Antibody Fv design against a cyanobacterial archease

The target was archease from Cyanophyceae, a partner of the RNA ligase RtcB; the sequence may cover just one domain.

Target sequence: MQPSDYSESGFEEIDHTADWSYRVWATSLEELFIQAALALFTLAGIQLVREIQVRREIQLHGVDYESLLVAWLNELLYLRESENLGFNRFEILALDAENLKVLMSGAPIHHWTKFIKAVTYHNLSINKTDRGFETTLVLDV

The site comprised the target's Val49–Ile52 loop, the Gln53–Glu57 strand, neighbouring strand residues between Asn88 and Ala107, and helical Glu83.

Starting Fv: VH: EVQLVESGGGLVQPGGSLRLSCAASGFTISDYEMHWVRQAPGKGLEWVAVIDPDNDQTAYADSVKGRFTISADTSKNTAYLQMNSLRAEDTAVYYCARTDLRYSWALDYWGQGTLVTVSS VL: DIQMTQSPSSLSASVGDRVTITCRASQDIGRFLAWYQQKPGKAPKLLIYSASSLQSGVPSRFSGSGSGTDFTLTISSLQPEDFATYYCQQLYISPFTFGQGTKVEIK

Structure prediction before any mutation:
């Protein structure tokens, strides 16, 4: 693991008795959204088929960055349910307070360990930090 | 300046093997996907294989699955195509190309190709 | 596998003509469609990505349109240097298949 990769952006599970949540941090909002998505698949224990590559484009609208983040993560869960897909590469084409456009690459899921029903708005706030942005996302299981 | 240079083509008998190389310069291959595309004489383009050098995720055309292996050496900034059990229908110019996910994975730079001839 | 079918397979046209080439995917591929130009003896060159986005350095007479299963490449005023074979490629799911090509000949 590169020291710069470890220190600049990432995610960490917070597993306290009643709530399942994770913290995400990044140097930009675009990277924060990417790390939040990567965390979602990692926490679910999702393993992708290695010799298939699929691509999708998502365009979503919302009222603020928090609503866009939740809408996007729940769209990823919808694609898991409707198409049996998970994603591991992302490019944010557009992101502002009301709009998100993302290109994604992934594959069919061949295994997962934990079911995530939804990502919630519970106590959601994207906070500016001296190094970028951070947030905590609460999962409904 | 982005450049892709293929090498390793030549004449080989059916059932033989060849290893193609694609040396990249002007970019770091671990930031991109690397592809092989072939074109038989007088025919159209046929996609062959892709690798994401960052995680070694690959995919193959059905016509080469089990016989060809794409790989990458990021320390040499080079992608490879190991071709085994070659058949006459594998005769083609083999191009390497890269794709940039920021542009919807289109193959934005191509090498000039290396000719593989499979003939008894 | 997704089949990509181009129409026509070949055409002849005069300099100045509007040329339209179509590409049909066997299933919905969204906008994950690229167009390439290939001149004899040369590697292909990217023209259009994401169905309608013009690659840098490509003349504005080239345009792409469509989404889902039906896509079009248009050359608004054919020039002598546009004599080439044109290919579409889907980039939606591997294998990332090409159409069979459309050869454009100048009368």
């Amino acid at each position: 693991m590169q020291p710069s990769d470890y220190s600049e952006s990432g995610f960490e599970e917070i597993d306290h008795t009643a709530d399942w949540s994770y913290r995400v941090w990044a140097t930009s909002l675009e990277e924060l959204f990417i790390q939040a998505a990567l965390a979602l698949f990692t926490l679910a224990g999702i393993q992708l088929v290695r010799e298939i590559q699929v691509r999708r484009e998502i365009q979503l609208h919302g009222v603020d960055y928090e609503s866009l983040l939740v809408a996007w993560l729940n769209e990823l869960l919808y694609l898991r349910e409707s198409e049996n897909l998970g994603f591991n590469r992302f490019e944010i084409l557009a992101l502002d307070a009301e709009n998100l456009k993302v290109l994604m690459s992934g594959a069919p899921i061949h295994h997962w360990t934990k079911f995530i029903k939804a990502v919630t708005y519970h106590n959601l706030s994207i906070n500016k930090t001296d190094r970028g942005f951070e947030t905590t996302l609460v999962l409904d299981v | 300046e982005v450049q892709l240079v293929e090498s390793g083509g030549g004449l080989v008998q059916p059932g033989g093997s060849l290893r193609l190389s694609c040396a990249a310069s002007g970019f770091t291959i671990s930031d991109y996907e690397m592809h092989w595309v072939r074109q038989a004489p007088g025919k159209g383009l046929e996609w062959v294989a892709v690798i994401d050098p960052d995680n070694d995720q690959t995919a193959y055309a059905d016509s080469v699955k089990g016989r060809f292996t794409i790989s990458a050496d990021t320390s040499k900034n080079t992608a490879y195509l190991q071709m085994n059990s070659l058949r006459a229908e594998d005769t083609a110019v083999y191009y390497c190309a890269r794709t940039d996910l920021r542009y919807s994975w289109a193959l934005d730079y191509w090498g000039q190709g290396t000719l593989v001839t499979v003939s008894s | 596998d997704i089949q990509m079918t181009q129409s026509p397979s070949s055409l002849s046209a005069s300099v100045g003509d509007r040329v339209t080439i179509t590409c049909r995917a066997s299933q919905d591929i969204g906008r994950f469609l690229a167009w390439y130009q290939q001149k004899p003896g040369k590697a292909p060159k990217l023209l259009i990505y994401s169905a309608s986005s013009l690659q840098s350095g490509v003349p504005s007479r080239f345009s792409g349109s469509g989404s889902g299963t039906d896509f079009t490449l248009t050359i608004s005023s054919l020039q002598p240097e546009d004599f080439a074979t044109y290919y579409c490629q889907q980039l939606y799911i591997s294998p990332f298949t090409f159409g069979q090509g459309t050869k454009v000949e100048i009368k």

Residues are numbered sequentially along each chain, not by an antibody scheme. All structures and outcomes here were predicted by computer, and none was checked by experiment. Each mutant was compared with the baseline, the best design up to that point.

Mutant 1. Heavy-chain p.Glu33Tyr/p.Asp52Leu replaced acids that formed salt bridges with target Arg55 and Arg89, respectively. Predicted affinity decreased sharply. The complex could not be modelled reliably, so new contacts were unknown. Removing the partners of both arginines was a plausible cause.

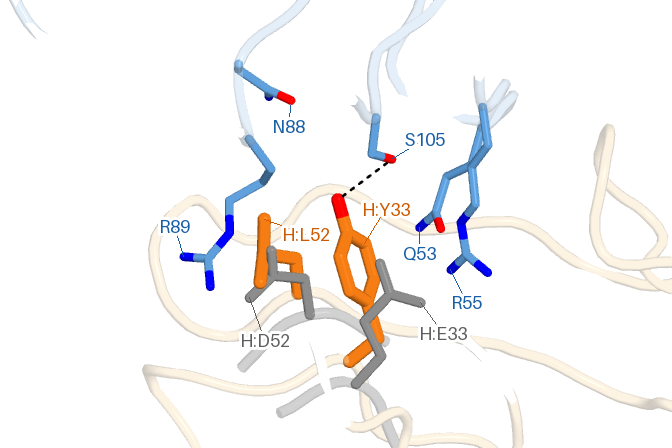
Heavy-chain p.Glu33Tyr/p.Asp52Leu with target Arg55 and Arg89, showing old side chains in gray, new ones in orange and target residues in blue. Here and below, any dashes link polar atoms that lie close in one sampled model; the discussion ignores those that don't recur across predictions.

Mutant 2. Heavy-chain p.Asn55Thr was paired with light-chain p.Ser94Asn. Asn55 had grazed target Arg50 and Asn88, while Ser94 had hydrogen-bonded to the target Gln53 backbone. The pair was predicted to destabilize the complex. Asn94 kept those bonds, but Thr55 made no lasting contact and light-chain Phe96 left target Gln53, small losses that may have added up.

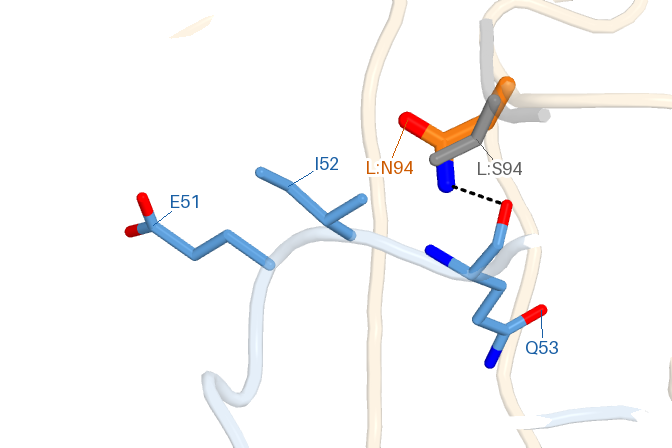
Light-chain p.Ser94Asn with target Glu51, Ile52 and Gln53.

Mutant 3. Heavy-chain p.Asp52Gln/p.Gln57Trp came with light-chain p.Phe32Glu. On the target, Asp52 had paired with Arg89, Gln57 had contacted Ile52, Gln53 and Asn88, and Phe32 had rested on Arg55–Glu57 and Leu103. Predicted affinity decreased. Gln52 hydrogen-bonded to target Ser105 instead, and Trp57 packed broadly around the target loop. Glu32 bonded to the backbone of target Glu57 but sat near its negative charge. Repulsion and the missing salt bridge probably outweighed the new packing.

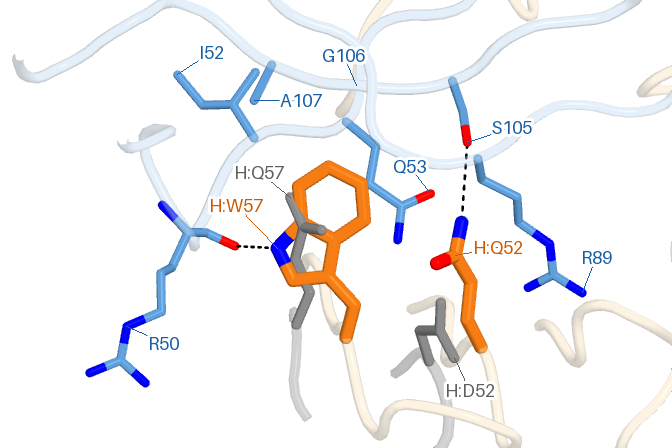
Heavy-chain p.Asp52Gln/p.Gln57Trp with target Arg50, Ile52, Gln53, Arg89 and Ser105.

Mutant 4. Heavy-chain p.Asp52Asn/p.Arg102Ile and light-chain p.Arg31Gly removed charged residues that had met target Arg89, Glu91 and Glu57, respectively. The swaps were predicted to destabilize the complex severely, and no dependable structure emerged. Asparagine resembles aspartate but lacks its charge, which again suggested a need for an acid opposite target Arg89, although the other swaps could have contributed.

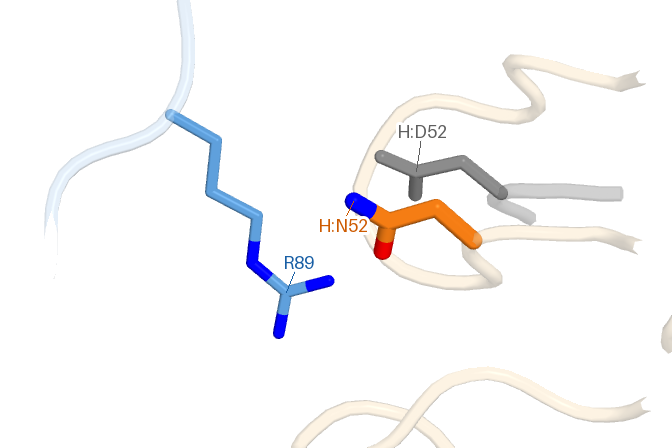
Heavy-chain p.Asp52Asn with target Arg89.

Mutant 5. Heavy-chain p.Val50Met/p.Asp56Ser/p.Leu101Tyr accompanied light-chain p.Phe32Tyr. The heavy-chain residues had brushed target Gln53, bonded to target Arg50 and packed on target Glu91, respectively; Phe32 had covered target Arg55–Glu57 and Leu103. The result was a decrease in predicted affinity. Met50 packed on target Gln53 and Tyr101 extended to target Leu93 and Leu103. However, Ser56 let go of target Arg50 and Tyr32 lost target Leu103, perhaps offsetting those gains.

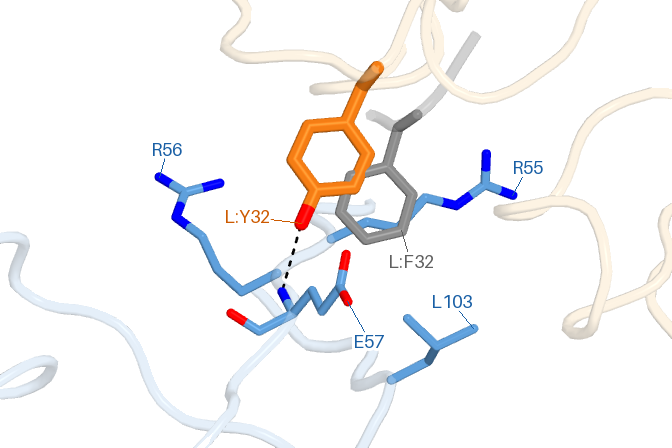
Light-chain p.Phe32Tyr with target Arg55, Arg56, Glu57 and Leu103.

Mutant 6. Heavy-chain p.Thr58Ile/p.Leu101Ile changed a residue paired backbone to backbone with target Arg50 and another lying against target Glu91. Predicted affinity increased, and this mutant became the baseline. Ile58 kept its backbone bond and added packing on target Glu51, while Ile101 touched target Arg89–Glu91 and Leu103. A closer nonpolar fit at either position may have helped.

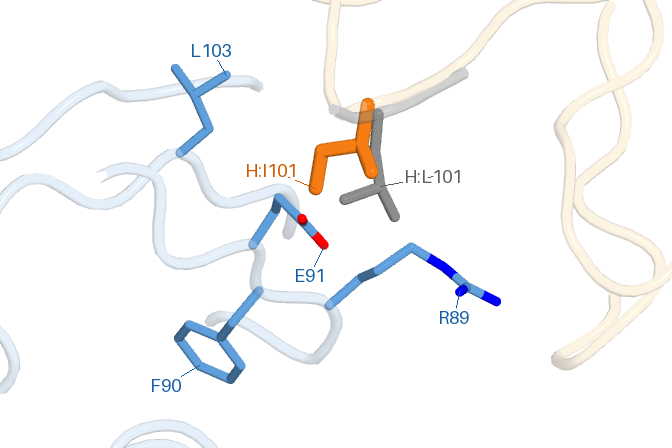
Heavy-chain p.Leu101Ile with target Arg89, Phe90, Glu91 and Leu103.

Mutant 7. Heavy-chain p.Asp52Glu joined light-chain p.Arg31Leu/p.Phe32Ile. Asp52 had paired with target Arg89, Arg31 had no stable contact in this baseline, and Phe32 still covered target Arg55–Glu57 and Leu103. This combination was predicted to destabilize the complex. Glu52 preserved the salt bridge and Leu31 stayed unengaged, but Ile32 reached only target Arg55 and Arg56. Losing the ring's broad face was a likely cost.

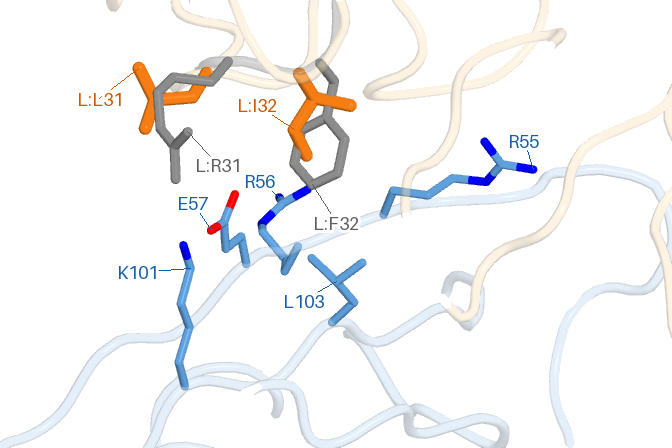
Light-chain p.Arg31Leu/p.Phe32Ile with target Arg55–Glu57, Lys101 and Leu103.

Mutant 8. In heavy-chain p.Tyr32Ser/p.Asp52Glu/p.Asn55His/p.Leu107Met, Asp52 had been the partner of target Arg89 and Asn55 had skimmed target Asn88; the others had no persistent contact. The set was predicted to stabilize the complex and was carried forward. Glu52 held the salt bridge, His55 packed on target Asn88 and Arg89, and heavy-chain Asp56 gained a salt bridge to target Arg50. Ser32 and Met107 stayed off the target. Added contact around a preserved charge pair probably helped, though no swap was isolated.

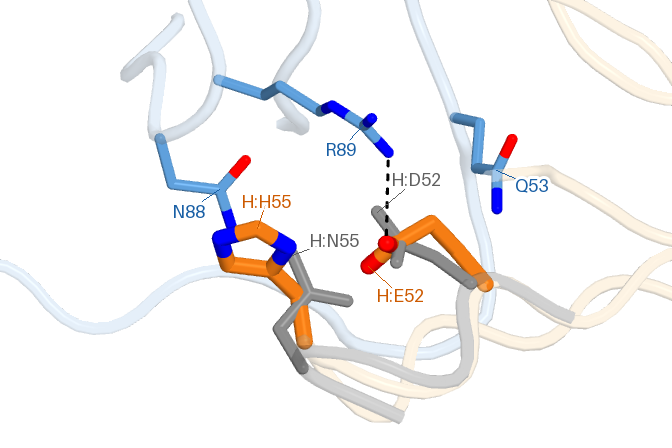
Heavy-chain p.Asp52Glu/p.Asn55His with target Gln53, Asn88 and Arg89.

Mutant 9. Heavy-chain p.Arg102Asp was combined with light-chain p.Tyr92Val/p.Phe96Ser. Arg102 had lain on target Glu91, Tyr92 had bonded to target Arg55 and Arg56 and packed on the latter, and Phe96 had pressed on target Gln53 and Arg55. Predicted affinity decreased steeply. Val92 kept only the backbone bond to target Arg55, Ser96 disengaged, and Asp102 hardly reached target Glu91. Lost packing and an acid facing an acid were both plausible causes.

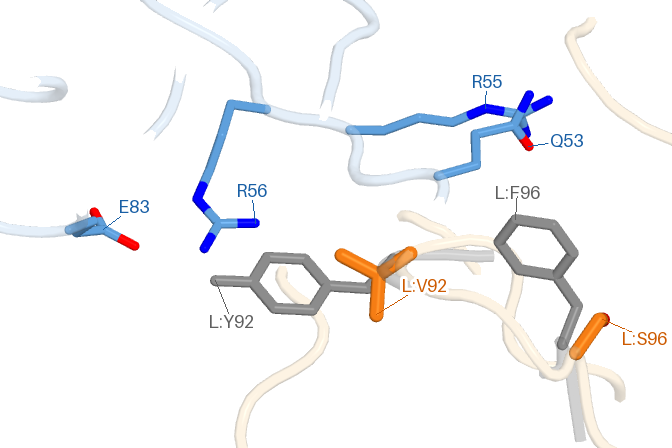
Light-chain p.Tyr92Val/p.Phe96Ser with target Gln53, Arg55 and Arg56.

Mutant 10. Heavy-chain p.Val50Ile and light-chain p.Phe32Tyr slightly enlarged a residue at the edge of target Gln53 and the ring over target Arg55–Glu57 and Leu103. A large decrease in predicted affinity followed. With no trustworthy model, contacts could not explain it. Tyr32 had also appeared in mutant 5, hinting that its hydroxyl was poorly accommodated, but Ile50 could not be excluded.

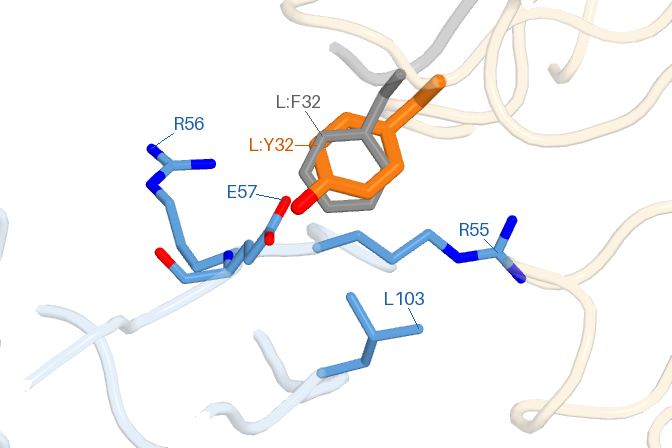
Light-chain p.Phe32Tyr with target Arg55, Arg56, Glu57 and Leu103.

Mutant 11. Heavy-chain p.Val50Tyr came with light-chain p.Phe96Trp. Val50 had just reached target Gln53, and Phe96 had packed on target Gln53 and Arg55. Predicted affinity was essentially unchanged, and the baseline stayed. Trp96 reproduced the packing, while Tyr50 and heavy-chain Glu33 hydrogen-bonded to target Gln53. There was apparently room for larger rings, without net benefit.

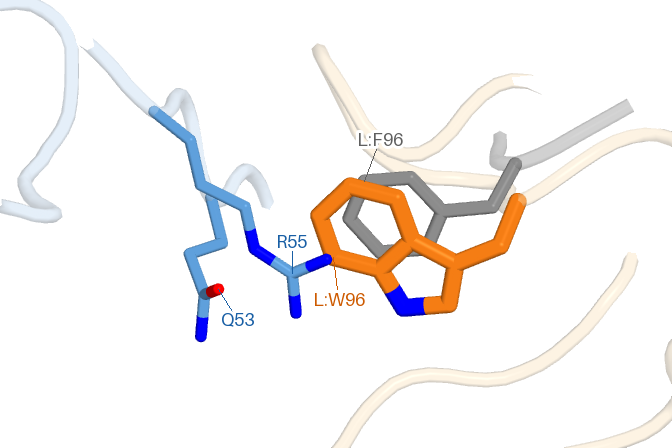
Light-chain p.Phe96Trp with target Gln53 and Arg55.

Mutant 12. Heavy-chain p.Ile58Thr/p.Trp105Phe accompanied light-chain p.Tyr92Arg. Ile58 had bonded to the target Arg50 backbone, Trp105 had spanned target Arg55 and Leu103–Ser105, and Tyr92 had engaged target Arg55 and Arg56. The predicted stability of the complex hardly moved, so the baseline was retained. Both backbone bonds survived, and Phe105 still packed on target Arg55 and Ser105. Arg92 lay along target Arg56 despite their like charges, suggesting that a long side chain could stand in for the ring.

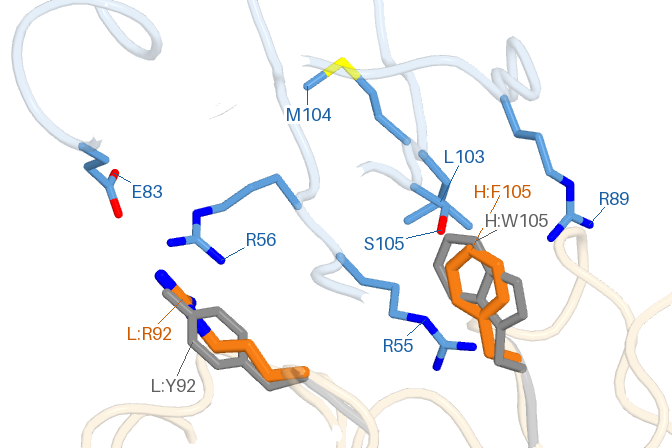
Heavy-chain p.Trp105Phe and light-chain p.Tyr92Arg with target Arg55, Arg56 and Leu103–Ser105.

Mutant 13. Heavy-chain p.Asp56Val joined light-chain p.Tyr92Ser/p.Ser94Asn/p.Phe96His. On the target, Asp56 had held Arg50, Tyr92 had engaged Arg55 and Arg56, Ser94 had bonded to Gln53, and Phe96 had covered Gln53 and Arg55. These swaps were predicted to destabilize the complex greatly. Asn94 added contacts with target Glu51 and Ile52, and His96 bonded to target Gln53 but left Arg55. Val56 lost the hold on target Arg50, and Ser92 abandoned target Arg56. As in mutant 9, shortening light-chain residue 92 was a likely contributor.

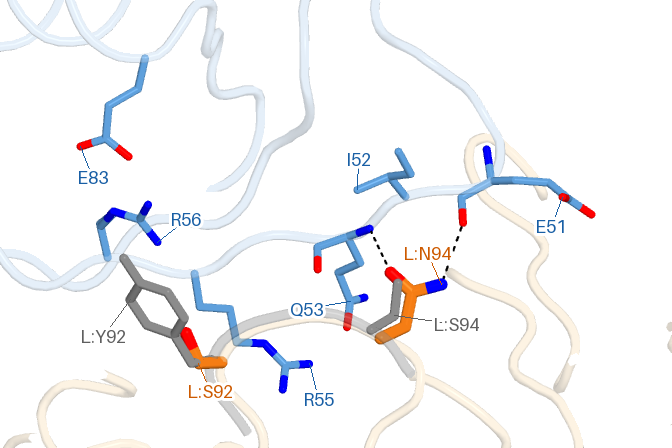
Light-chain p.Tyr92Ser/p.Ser94Asn with target Glu51–Gln53, Arg55 and Arg56.

Mutant 14. Heavy-chain p.Ala59Leu/p.Ser104Pro came with light-chain p.Leu91Lys/p.Phe96Trp. Ala59 and Ser104 had grazed target Glu51 and Leu103, respectively, Leu91 had bonded through its backbone to target Arg55, and Phe96 had packed on target Gln53 and Arg55. Predicted affinity decreased. Leu59 packed on target Glu51–Gln53, Pro104 engaged target Arg55, and Trp96 kept the old contacts. Lys91 brought positive charge close to target Arg55, a probable penalty, and heavy-chain Asp56 lost its salt bridge.

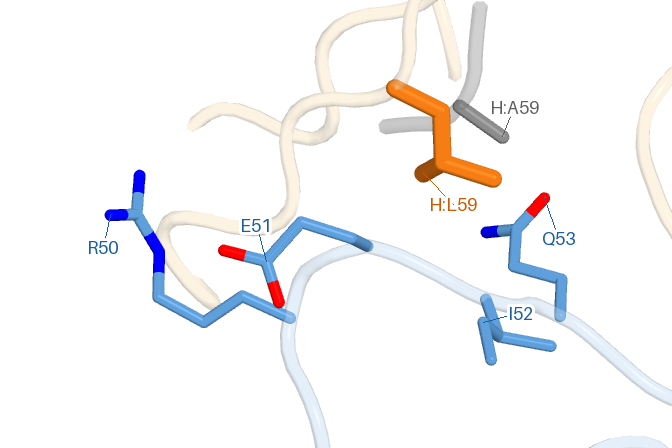
Heavy-chain p.Ala59Leu with target Arg50, Glu51, Ile52 and Gln53.

Mutant 15. Heavy-chain p.Ile101Ala/p.Ser104Tyr was made with light-chain p.Phe96Asn. Ile101 had packed on target Phe90 and Glu91, Ser104 had brushed target Leu103, and Phe96 had rested on target Gln53 and Arg55. The trio was predicted to stabilize the complex and became the baseline. Tyr104 hydrogen-bonded to target Glu57 and Lys101 and packed on Glu57 and Leu103, its hydroxyl and ring plausibly suiting that mixed patch. Ala101 still touched target Glu91, and Asn96 hydrogen-bonded to target Arg55, so bulk seemed dispensable at both positions. Individual contributions remained unresolved.

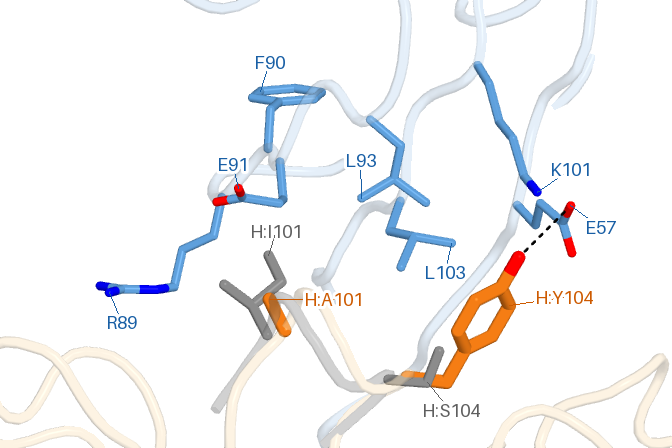
Heavy-chain p.Ile101Ala/p.Ser104Tyr with target Glu57, Glu91, Lys101 and Leu103.

Mutant 15 was the best design overall, with a confidently modelled interface and predicted affinity far above that of the start. It carried heavy-chain p.Tyr32Ser/p.Asp52Glu/p.Asn55His/p.Thr58Ile/p.Leu101Ala/p.Ser104Tyr/p.Leu107Met and light-chain p.Phe96Asn.

Final Fv: VH: EVQLVESGGGLVQPGGSLRLSCAASGFTISDSEMHWVRQAPGKGLEWVAVIEPDHDQIAYADSVKGRFTISADTSKNTAYLQMNSLRAEDTAVYYCARTDARYYWAMDYWGQGTLVTVSS VL: DIQMTQSPSSLSASVGDRVTITCRASQDIGRFLAWYQQKPGKAPKLLIYSASSLQSGVPSRFSGSGSGTDFTLTISSLQPEDFATYYCQQLYISPNTFGQGTKVEIK

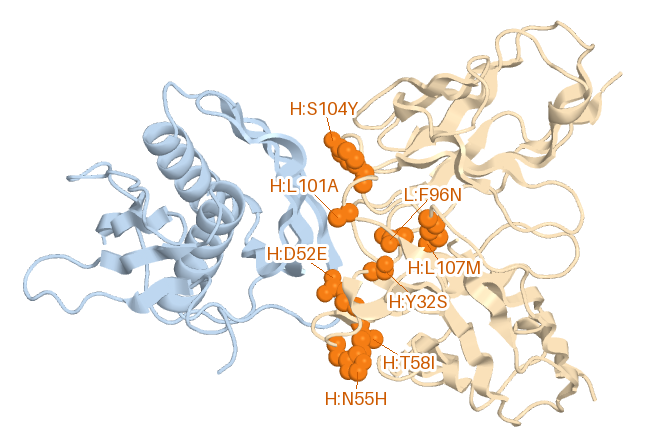
The whole final complex, with the target pale blue, the binder pale orange and side chains that differ from the start as orange spheres.

The predictions favored acids at heavy-chain 33 and 52, facing target Arg55 and Arg89, and backbone bonds from heavy-chain 58 and light-chain 91, 92 and 94 to target Arg50, Gln53 and Arg55. They also favored aromatic packing: heavy-chain Tyr104 at target Glu57, Lys101 and Leu103, a ring at heavy-chain 105 over target Arg55 and Ser105, and light-chain Phe32 along target Arg55–Glu57. Light-chain 92 appeared to need enough length to pack on target Arg56, and light-chain 96 a side chain that engaged target Arg55 by packing or hydrogen bonding.

Designs were predicted to fare worse when they neutralized heavy-chain 52, replaced heavy-chain Asp56, heavy-chain Arg102 or light-chain Phe32, shortened light-chain 92, or introduced a like charge beside target Arg55, Glu57 or Glu91. Because swaps always came in groups, these preferences remained inferences.